# Shaping a nanobody against an ASCH protein

The nanobody covered a mixed surface on the ASCH protein of the Streptococcus anginosus group: a hydrophobic patch beside the N-terminal helix, the loop following that helix, and a charged, polar rim. Every structure and binding effect described here came from computation, with nothing measured.

Target sequence: MNLIELSGKYPRAEVWAHPDEFPNLYDLTLRGVKQATSSWFEEYEKDKESLPKVGEVSIMLDRMENPSRALVMVTKEVLVRPFHQVTAEEAFLEGEGNRSLRDWQTIFGDYWRKTLPEEGLEF

Starting nanobody: QVQLQESGGGLVQPGGSLRLSCAASGSNFIFSRMGWYRQAPGKQRELVAAIFSFGLTVYADSVKGRFTISRDNAKNTVYLQMNSLKPEDTAVYYCTALDGDPKTLYWGQGTQVTVSS

Structure prediction before any mutation:
């Protein structure tokens, strides 16, 4: 991994990783199974961070602690919608679990019920 | 308005050390990335080191093992400890900070480091 060269080439690119508890998400993205990622909208407001814009570059690490690989990511689409309005197509593109909407709702619902209170937010 | 102010540059003999500091003013939030670039006469500006809010540091190969980047989030300050300095480290050193809203890379005015006998 040459993060110094990537950071120099993309000086405005945010550098991020999925939680280290989910180490498979990087490989799912690399293989093209995972083509979308979801975040809780209020976290952007809490962190005073703007939403990604179409065409924006970011750098995704394979893990936050002691990373060894990185991918250059380009934002192609940004959608904001209530949890219960996420579609089966969107869940499929997320590429997690069995890729069904039901599984997406379970995975992400469980995750946000646990993690949002830790940030002072509510599901 | 965010402003970055470098300090600690100067003239030093080969093998010496310098410590650069860069204080951010006009903001009380933690930047997702702070870093140091340098530009020598006749050369392109290059990223020397960066430190991310989650603690990861990265270094250019030419300075690895000699330079150490660190940050003090309470003071919104980034430091570059430069040891075993060489004439080829002579450059203007620029501090940078990356904000997330709006997504903006801020630059300092630069501080001259000269390594010469």
């Amino acid at each position: 991994m040459n993060l110094i060269e990537l950071s120099g080439k993309y000086p405005r690119a945010e550098v991020w990783a999925h939680p280290d508890e989910f180490p498979n998400l990087y490989d799912l993205t690399l293989r093209g199974v995972k083509q979308a990622t979801s975040s809780w909208f209020e976290e952007y407001e809490k962190d005073k961070e703007s939403l990604p814009k179409v065409g924006e570059v970011s750098i995704m690490l394979d893990r936050m602690e002691n990373p060894s690989r990185a991918l250059v990511m380009v934002t192609k689409e940004v959608l904001v919608r209530p949890f219960h309005q996420v579609t089966a197509e969107e869940a499929f593109l997320e590429g997690e679990g069995n890729r069904s909407l039901r599984d997406w709702q379970t995975i992400f619902g469980d995750y946000w019920r646990k993690t949002l209170p830790e940030e002072g937010l509510e599901f | 308005q965010v402003q970055l102010q470098e300090s600690g540059g100067g003239l030093v003999q080969p093998g010496g050390s310098l410590r650069l500091s860069c204080a951010a003013s006009g903001s009380n939030f933690i930047f997702s990335r702070m870093g140091w670039y340098r530009q020598a006469p006749g050369k392109q500006r290059e990223l020397v080191a960066a430190i991310f809010s989650f603690g990861l540091t990265v270094y250019a190969d030419s300075v690895k093992g000699r330079f150490t980047i660190s940050r003090d989030n309470a003071k919104n300050t980034v430091y570059l400890q430069m040891n075993s300095l060489k004439p080829e480290d002579t450059a203007v050193y620029y501090c940078t900070a990356l904000d997330g809203d709006p997504k903006t890379l801020y630059w300092g005015q630069g501080t001259q480091v000269t390594v010469s006998s």

Residues are numbered sequentially along each chain, without an antibody scheme. All mutations were in the nanobody, and each step was built on and compared with the best design so far.

## The target loop around P11 and E14

The first step, R33I/F54H/V58Y/Y59E, was predicted to bind far worse than the start. In CDR1, R33 had hydrogen-bonded to the backbone of target P11, which an isoleucine side chain cannot do. In CDR2, F54 and V58 had covered the hydrophobic patch, while Y59 only grazed it. No reliable binding geometry emerged, leaving the cause uncertain.

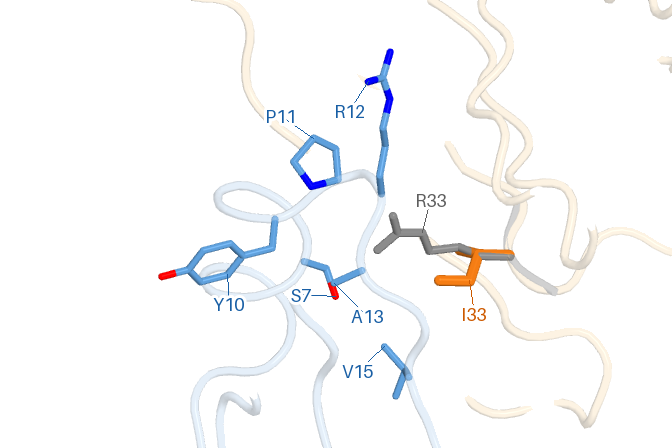
R33I overlaid on the earlier pose near target Y10, P11 and R12, with the old side chain gray, the new one orange and target residues blue. Throughout, dashed lines are the polar contacts of just the one model drawn; the discussion ignores those that don't recur across predictions.

S32D/D101H/L105E was also predicted to diminish binding sharply. Binder S32 lost its hydrogen bond to target E14, plausibly because aspartate repels glutamate. In CDR3, D101 had rested against target K48, E49 and S50, but histidine kept only E49. Binder position 105 shifted from target P11 to R12.

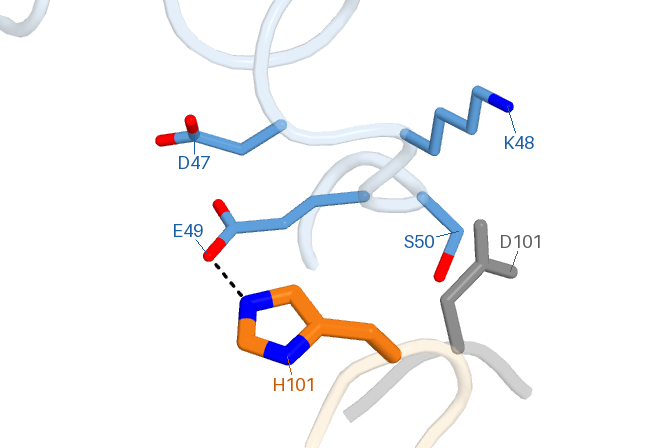
D101H beside target D47, K48, E49 and S50.

R33V/L98E/D101H/L105M was predicted to be strongly deleterious. Besides removing R33, it put a charge where binder L98 had lain against target R12. Glutamate might seem a natural partner for that arginine, but the variant could not be placed with confidence.

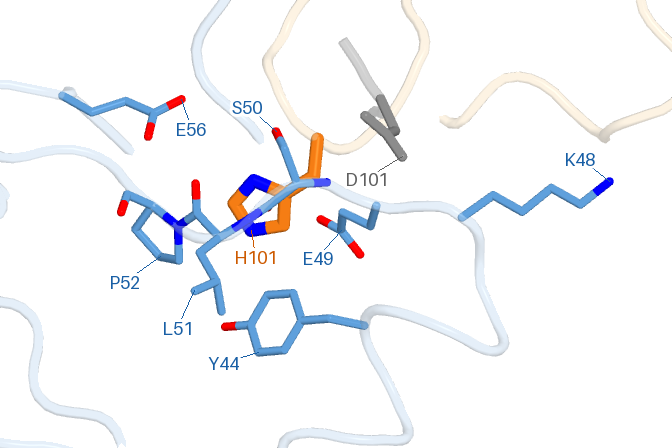
D101H overlaid on the earlier pose near target K48, E49, S50 and E56.

With R33L/V58M/L98F/L105Q, the nanobody was again predicted to bind much worse. The original side chains had met target L3, I4, P11 and R12. Lost hydrogen bonding or added bulk may have spoiled that fit, though no dependable model showed the new contacts.

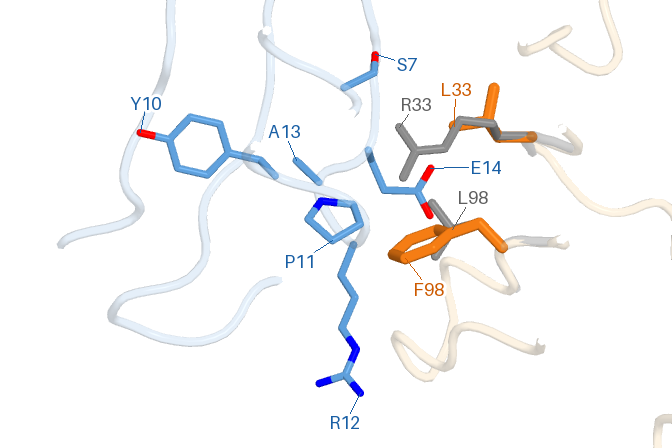
L98F and R33L overlaid on the earlier pose near target P11, R12 and A13.

R33G/F54M/D101G was predicted to diminish binding greatly. The glycines removed side chains from target P11 and the rim, and flexible methionine replaced the ring lying on target V15, L61 and M64. Disturbing all these regions together may explain why no convincing complex formed.

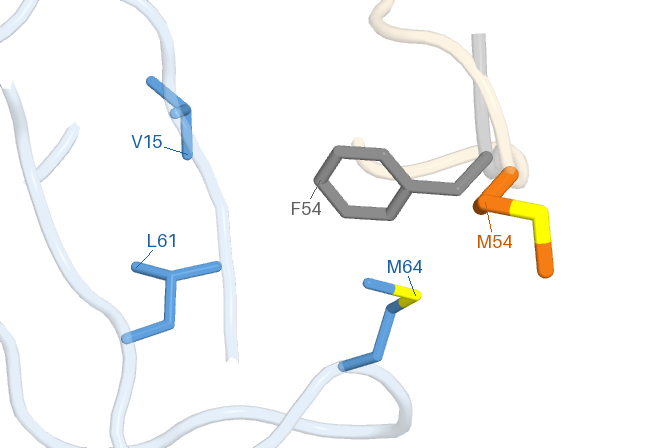
F54M overlaid on the earlier pose beside target V15, L61 and M64.

## The hydrophobic patch and the polar rim

F52H/D101T/L105R was predicted to bind far worse. Binder position 52 left target V15 for a hydrogen bond with E14, and position 101 lost its hold on the rim. Binder position 105 left target P11 for salt bridges with D47 and E119. These attractive-looking pairs belonged to a different binding orientation and apparently did not make up for the original contacts.

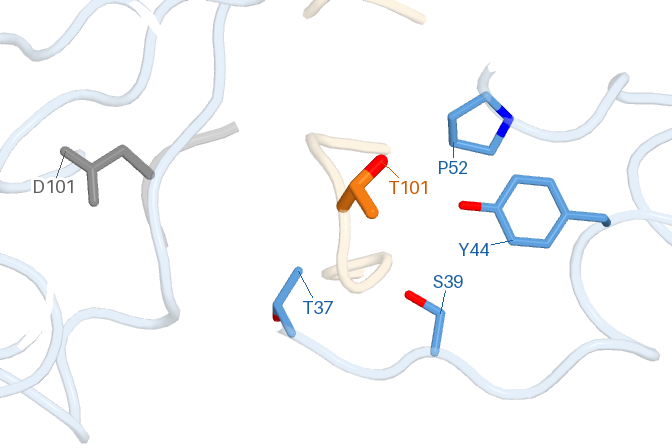
D101T near target T37, S39, Y44 and P52, with the old binder overlaid on the new pose.

V58A/L98H/K103R/L105M was predicted to be deleterious. Binder A58 and M105 kept their predecessors' partners, while H98 traded packing against target R12 for a hydrogen bond to the P11 backbone. Binder R103 preserved the salt bridge to target E56 but lay near the positive target K53. That repulsion, or the loss of the bond between binder S32 and target E14, may have contributed.

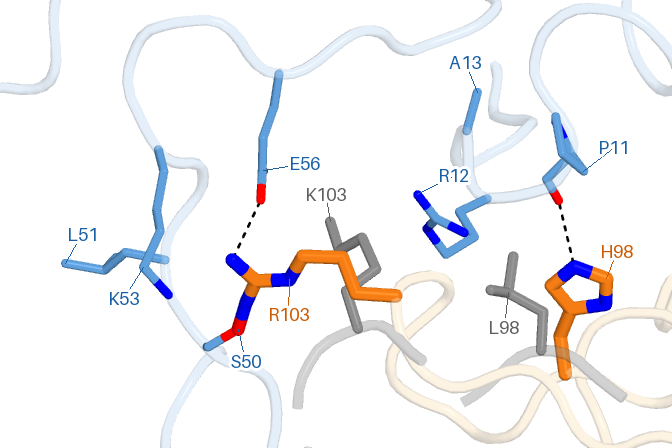
K103R and L98H among target P11, R12, S50, K53 and E56.

R33Q/F52I/L105I was predicted to diminish binding severely. Glutamine can donate hydrogen bonds but lacks arginine's reach and charge, and the isoleucines changed the shapes that had met target V15 and P11. The variant had no trustworthy placement, suggesting that broadly similar polarity was not enough.

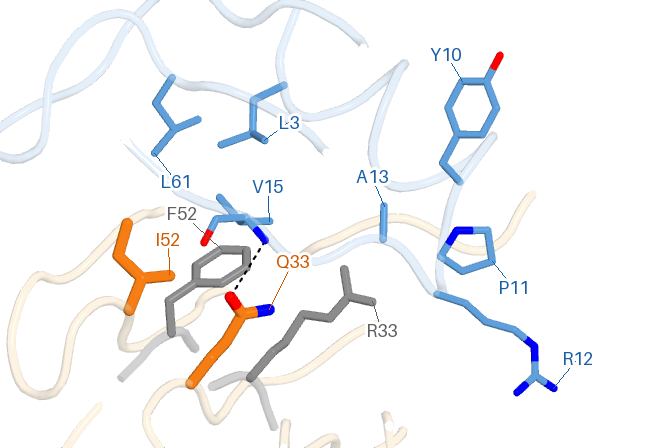
R33Q and F52I near target L3, P11, A13 and V15.

S53R/V58A/D101E was predicted to boost binding and became the best design so far. Binder S53 had lacked a steady partner, whereas the longer, positive arginine formed a salt bridge with target E49. Binder E101 hydrogen-bonded to the backbone of target S50, and A58 still touched target L3 and I4. Binder R33 also gained bonds to the backbone of target Y10 and A13. The new rim contacts were a plausible cause, although no mutation was tested alone.

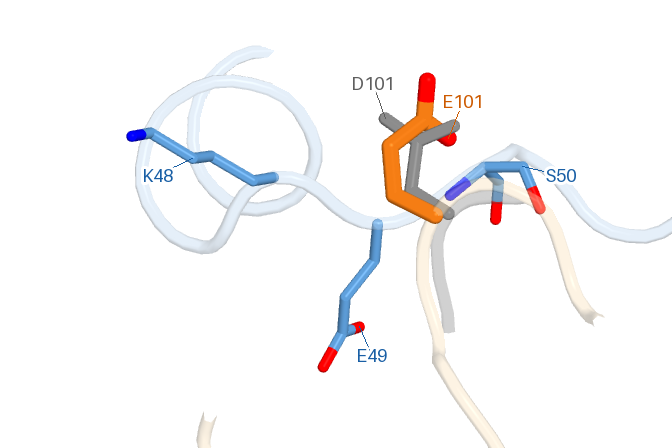
D101E beside target K48, E49 and S50.

Added to that design, F52Y/D99S/G100S was predicted to be roughly neutral and was not kept. Binder Y52 retained the packing against target L3 and V15 and added a hydrogen bond to S7. Binder S100 bonded to target E14 and S50, where glycine had only brushed S50. However, R33 lost its bonds to the backbone of target S7 and Y10, perhaps cancelling the gains.

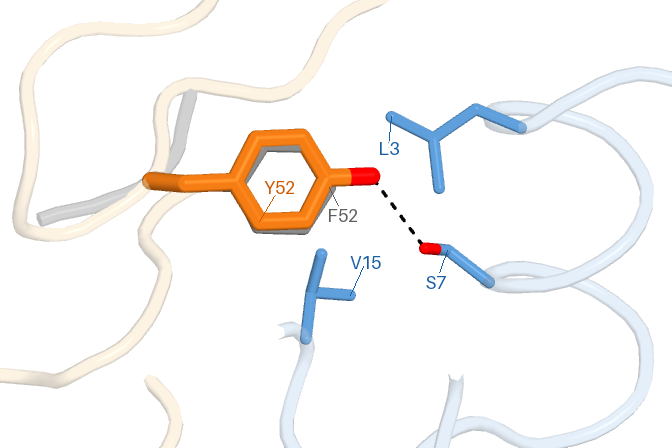
F52Y beside target L3, S7 and V15.

S32Y/F52G/F54M/G100N was predicted to be highly deleterious. It removed both CDR2 rings, which had covered target L3, V15 and M64, and put a bulky tyrosine where serine had bonded to target E14. Either change could have undermined the interface, but the modelled complex was too uncertain to tell.

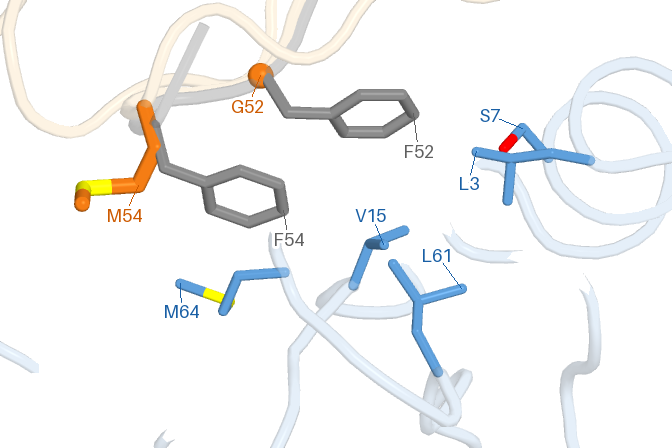
F54M and F52G overlaid on the earlier pose near target L3, V15, L61 and M64.

F52Y/F54Y/G55N/G100S was predicted to bind better, and the whole set was carried forward. Binder Y52 again added a hydrogen bond to target S7, and the S100 backbone bonded to target S50. Binder Y54 kept target M64 but gave up V15, while N55 found no steady partner. R33 lost the same backbone bonds as in the neutral step, so the contacts did not readily explain why this combination fared better.

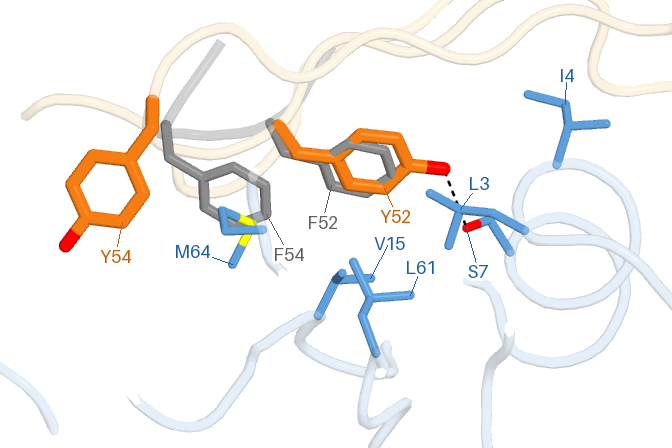
F52Y and F54Y near target L3, S7, V15 and M64.

From this new base, Y52N/Y54H/L98F/E101Q was predicted to bind far worse. Smaller polar residues replaced the tyrosines on the hydrophobic patch, a ring replaced the leucine against target R12, and the glutamate bonded to target S50 lost its charge. Poorer coverage of the patch was a possible cause, with no reliable geometry to confirm it.

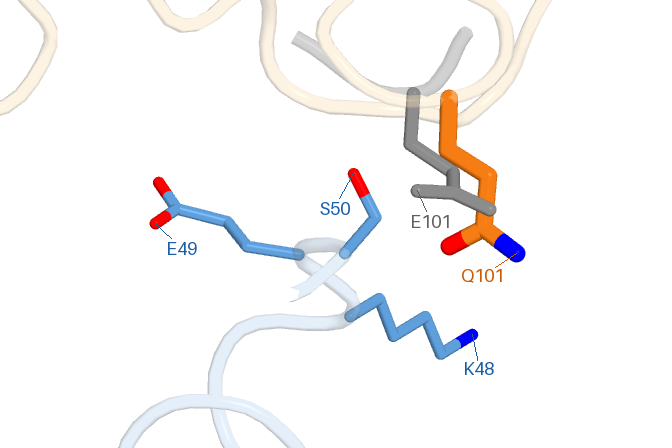
E101Q beside target K48, E49 and S50.

Y54S/L56I/A58T/E101D was predicted to diminish binding. Binder S54 still touched target M64, and T58 still met target L3 and I4, while position 56 kept target P67 but exchanged L3 for M64. Binder D101 lacked glutamate's hydrogen bonds to target S50, suggesting that side-chain length mattered even with the charge unchanged.

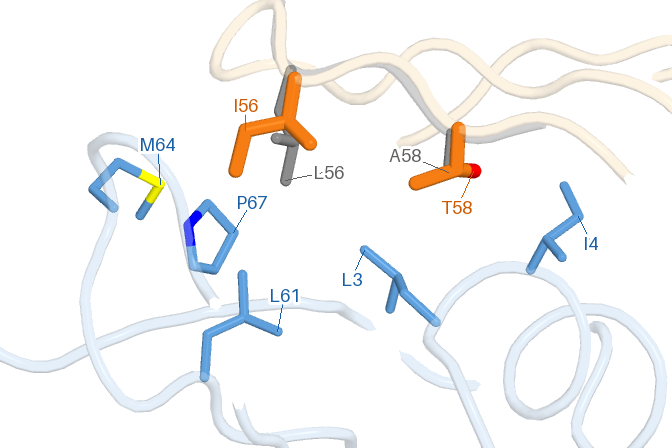
L56I and A58T near target L3, I4, M64 and P67.

## CDR1 and the edges of the interface

S32L/R53S/L56G/Y59R was predicted to be strongly deleterious. It removed the hydroxyl bonded to target E14, the charge paired with target E49 and the leucine spanning target L3 and P67. These combined losses could explain why the variant found no well-defined position.

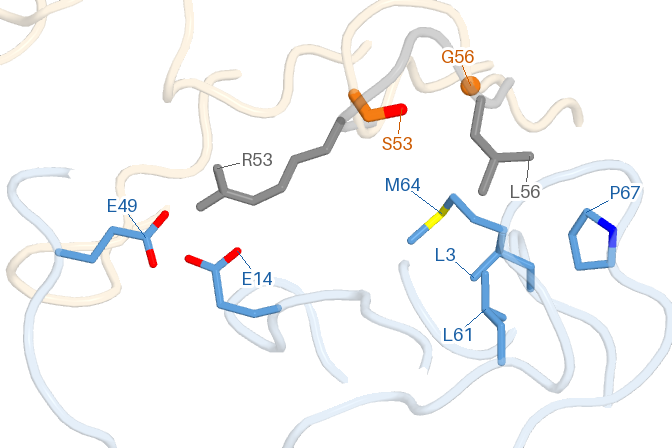
L56G and R53S overlaid on the earlier pose near target L3, E49, M64 and P67.

N28D/D99S/P102T was predicted to be beneficial and was retained. None of these positions had made steady target contact, and afterwards only S99 even grazed target E14. Their neighbours changed more: binder S100 gained a backbone-to-backbone hydrogen bond with target S50, while E101 gained packing against target K48 and a bond from its own backbone to S50. The effect may have been indirect, with CDR3 settling better against the rim.

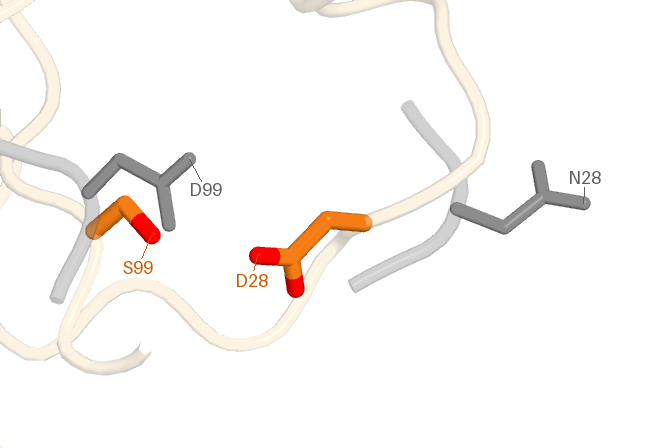
D99S and N28D, with no target residue close enough to be drawn.

I30G/S32M/L98I was predicted to bind worse. Glycine lost the contact that I30 had made with target K48, and methionine lost serine's hydrogen bond to target E14. Binder I98 only skimmed target P11 and R12, where leucine had packed against R12, perhaps because isoleucine branches closer to the backbone.

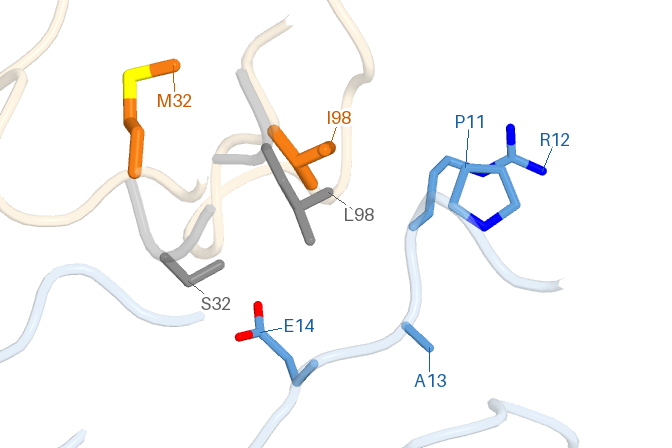
L98I and S32M near target P11, R12, A13 and E14.

## The whole interface

The best design overall combined S53R/V58A/D101E, F52Y/F54Y/G55N/G100S and N28D/D99S/P102T. It was predicted to bind far better than the start, with a confidently modelled interface.

Final nanobody: QVQLQESGGGLVQPGGSLRLSCAASGSDFIFSRMGWYRQAPGKQRELVAAIYRYNLTAYADSVKGRFTISRDNAKNTVYLQMNSLKPEDTAVYYCTALSSETKTLYWGQGTQVTVSS

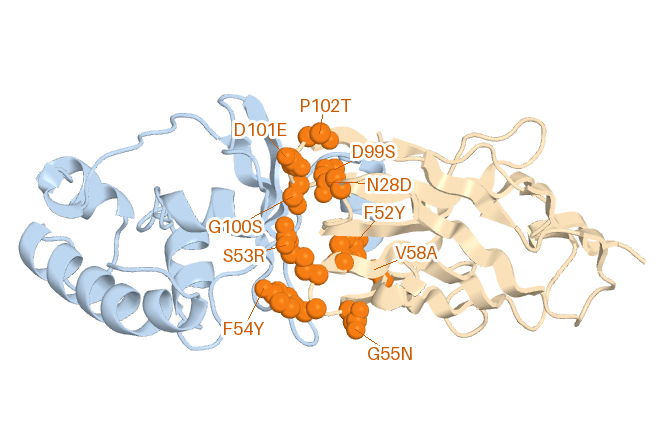
The final complex, with the target pale blue, the binder pale orange and side chains that differ from the start as orange spheres.

On the hydrophobic patch, the predictions favored large aromatic residues at binder positions 52 and 54, with Y52 covering target L3 and V15 while bonding to S7, and Y54 resting on target M64. Binder L56, a small A58 and the unchanged framework L47 completed the packing around the helix.

Along the target loop, they favored a small hydrogen-bonding serine at binder position 32 for target E14, arginine at 33 for the target backbone, and leucines at 98 and 105 against target R12 and P11. At the rim, they favored a positive R53 opposite target E49, S100 and E101 along target S50, and K103 paired with target E56.

The predictions argued against replacing binder S32, R33, L98 or L105, or shrinking the CDR2 rings, since every step that did so fared worse. Because mutations always came in groups, these preferences were better supported as a pattern than as a verdict on any single residue.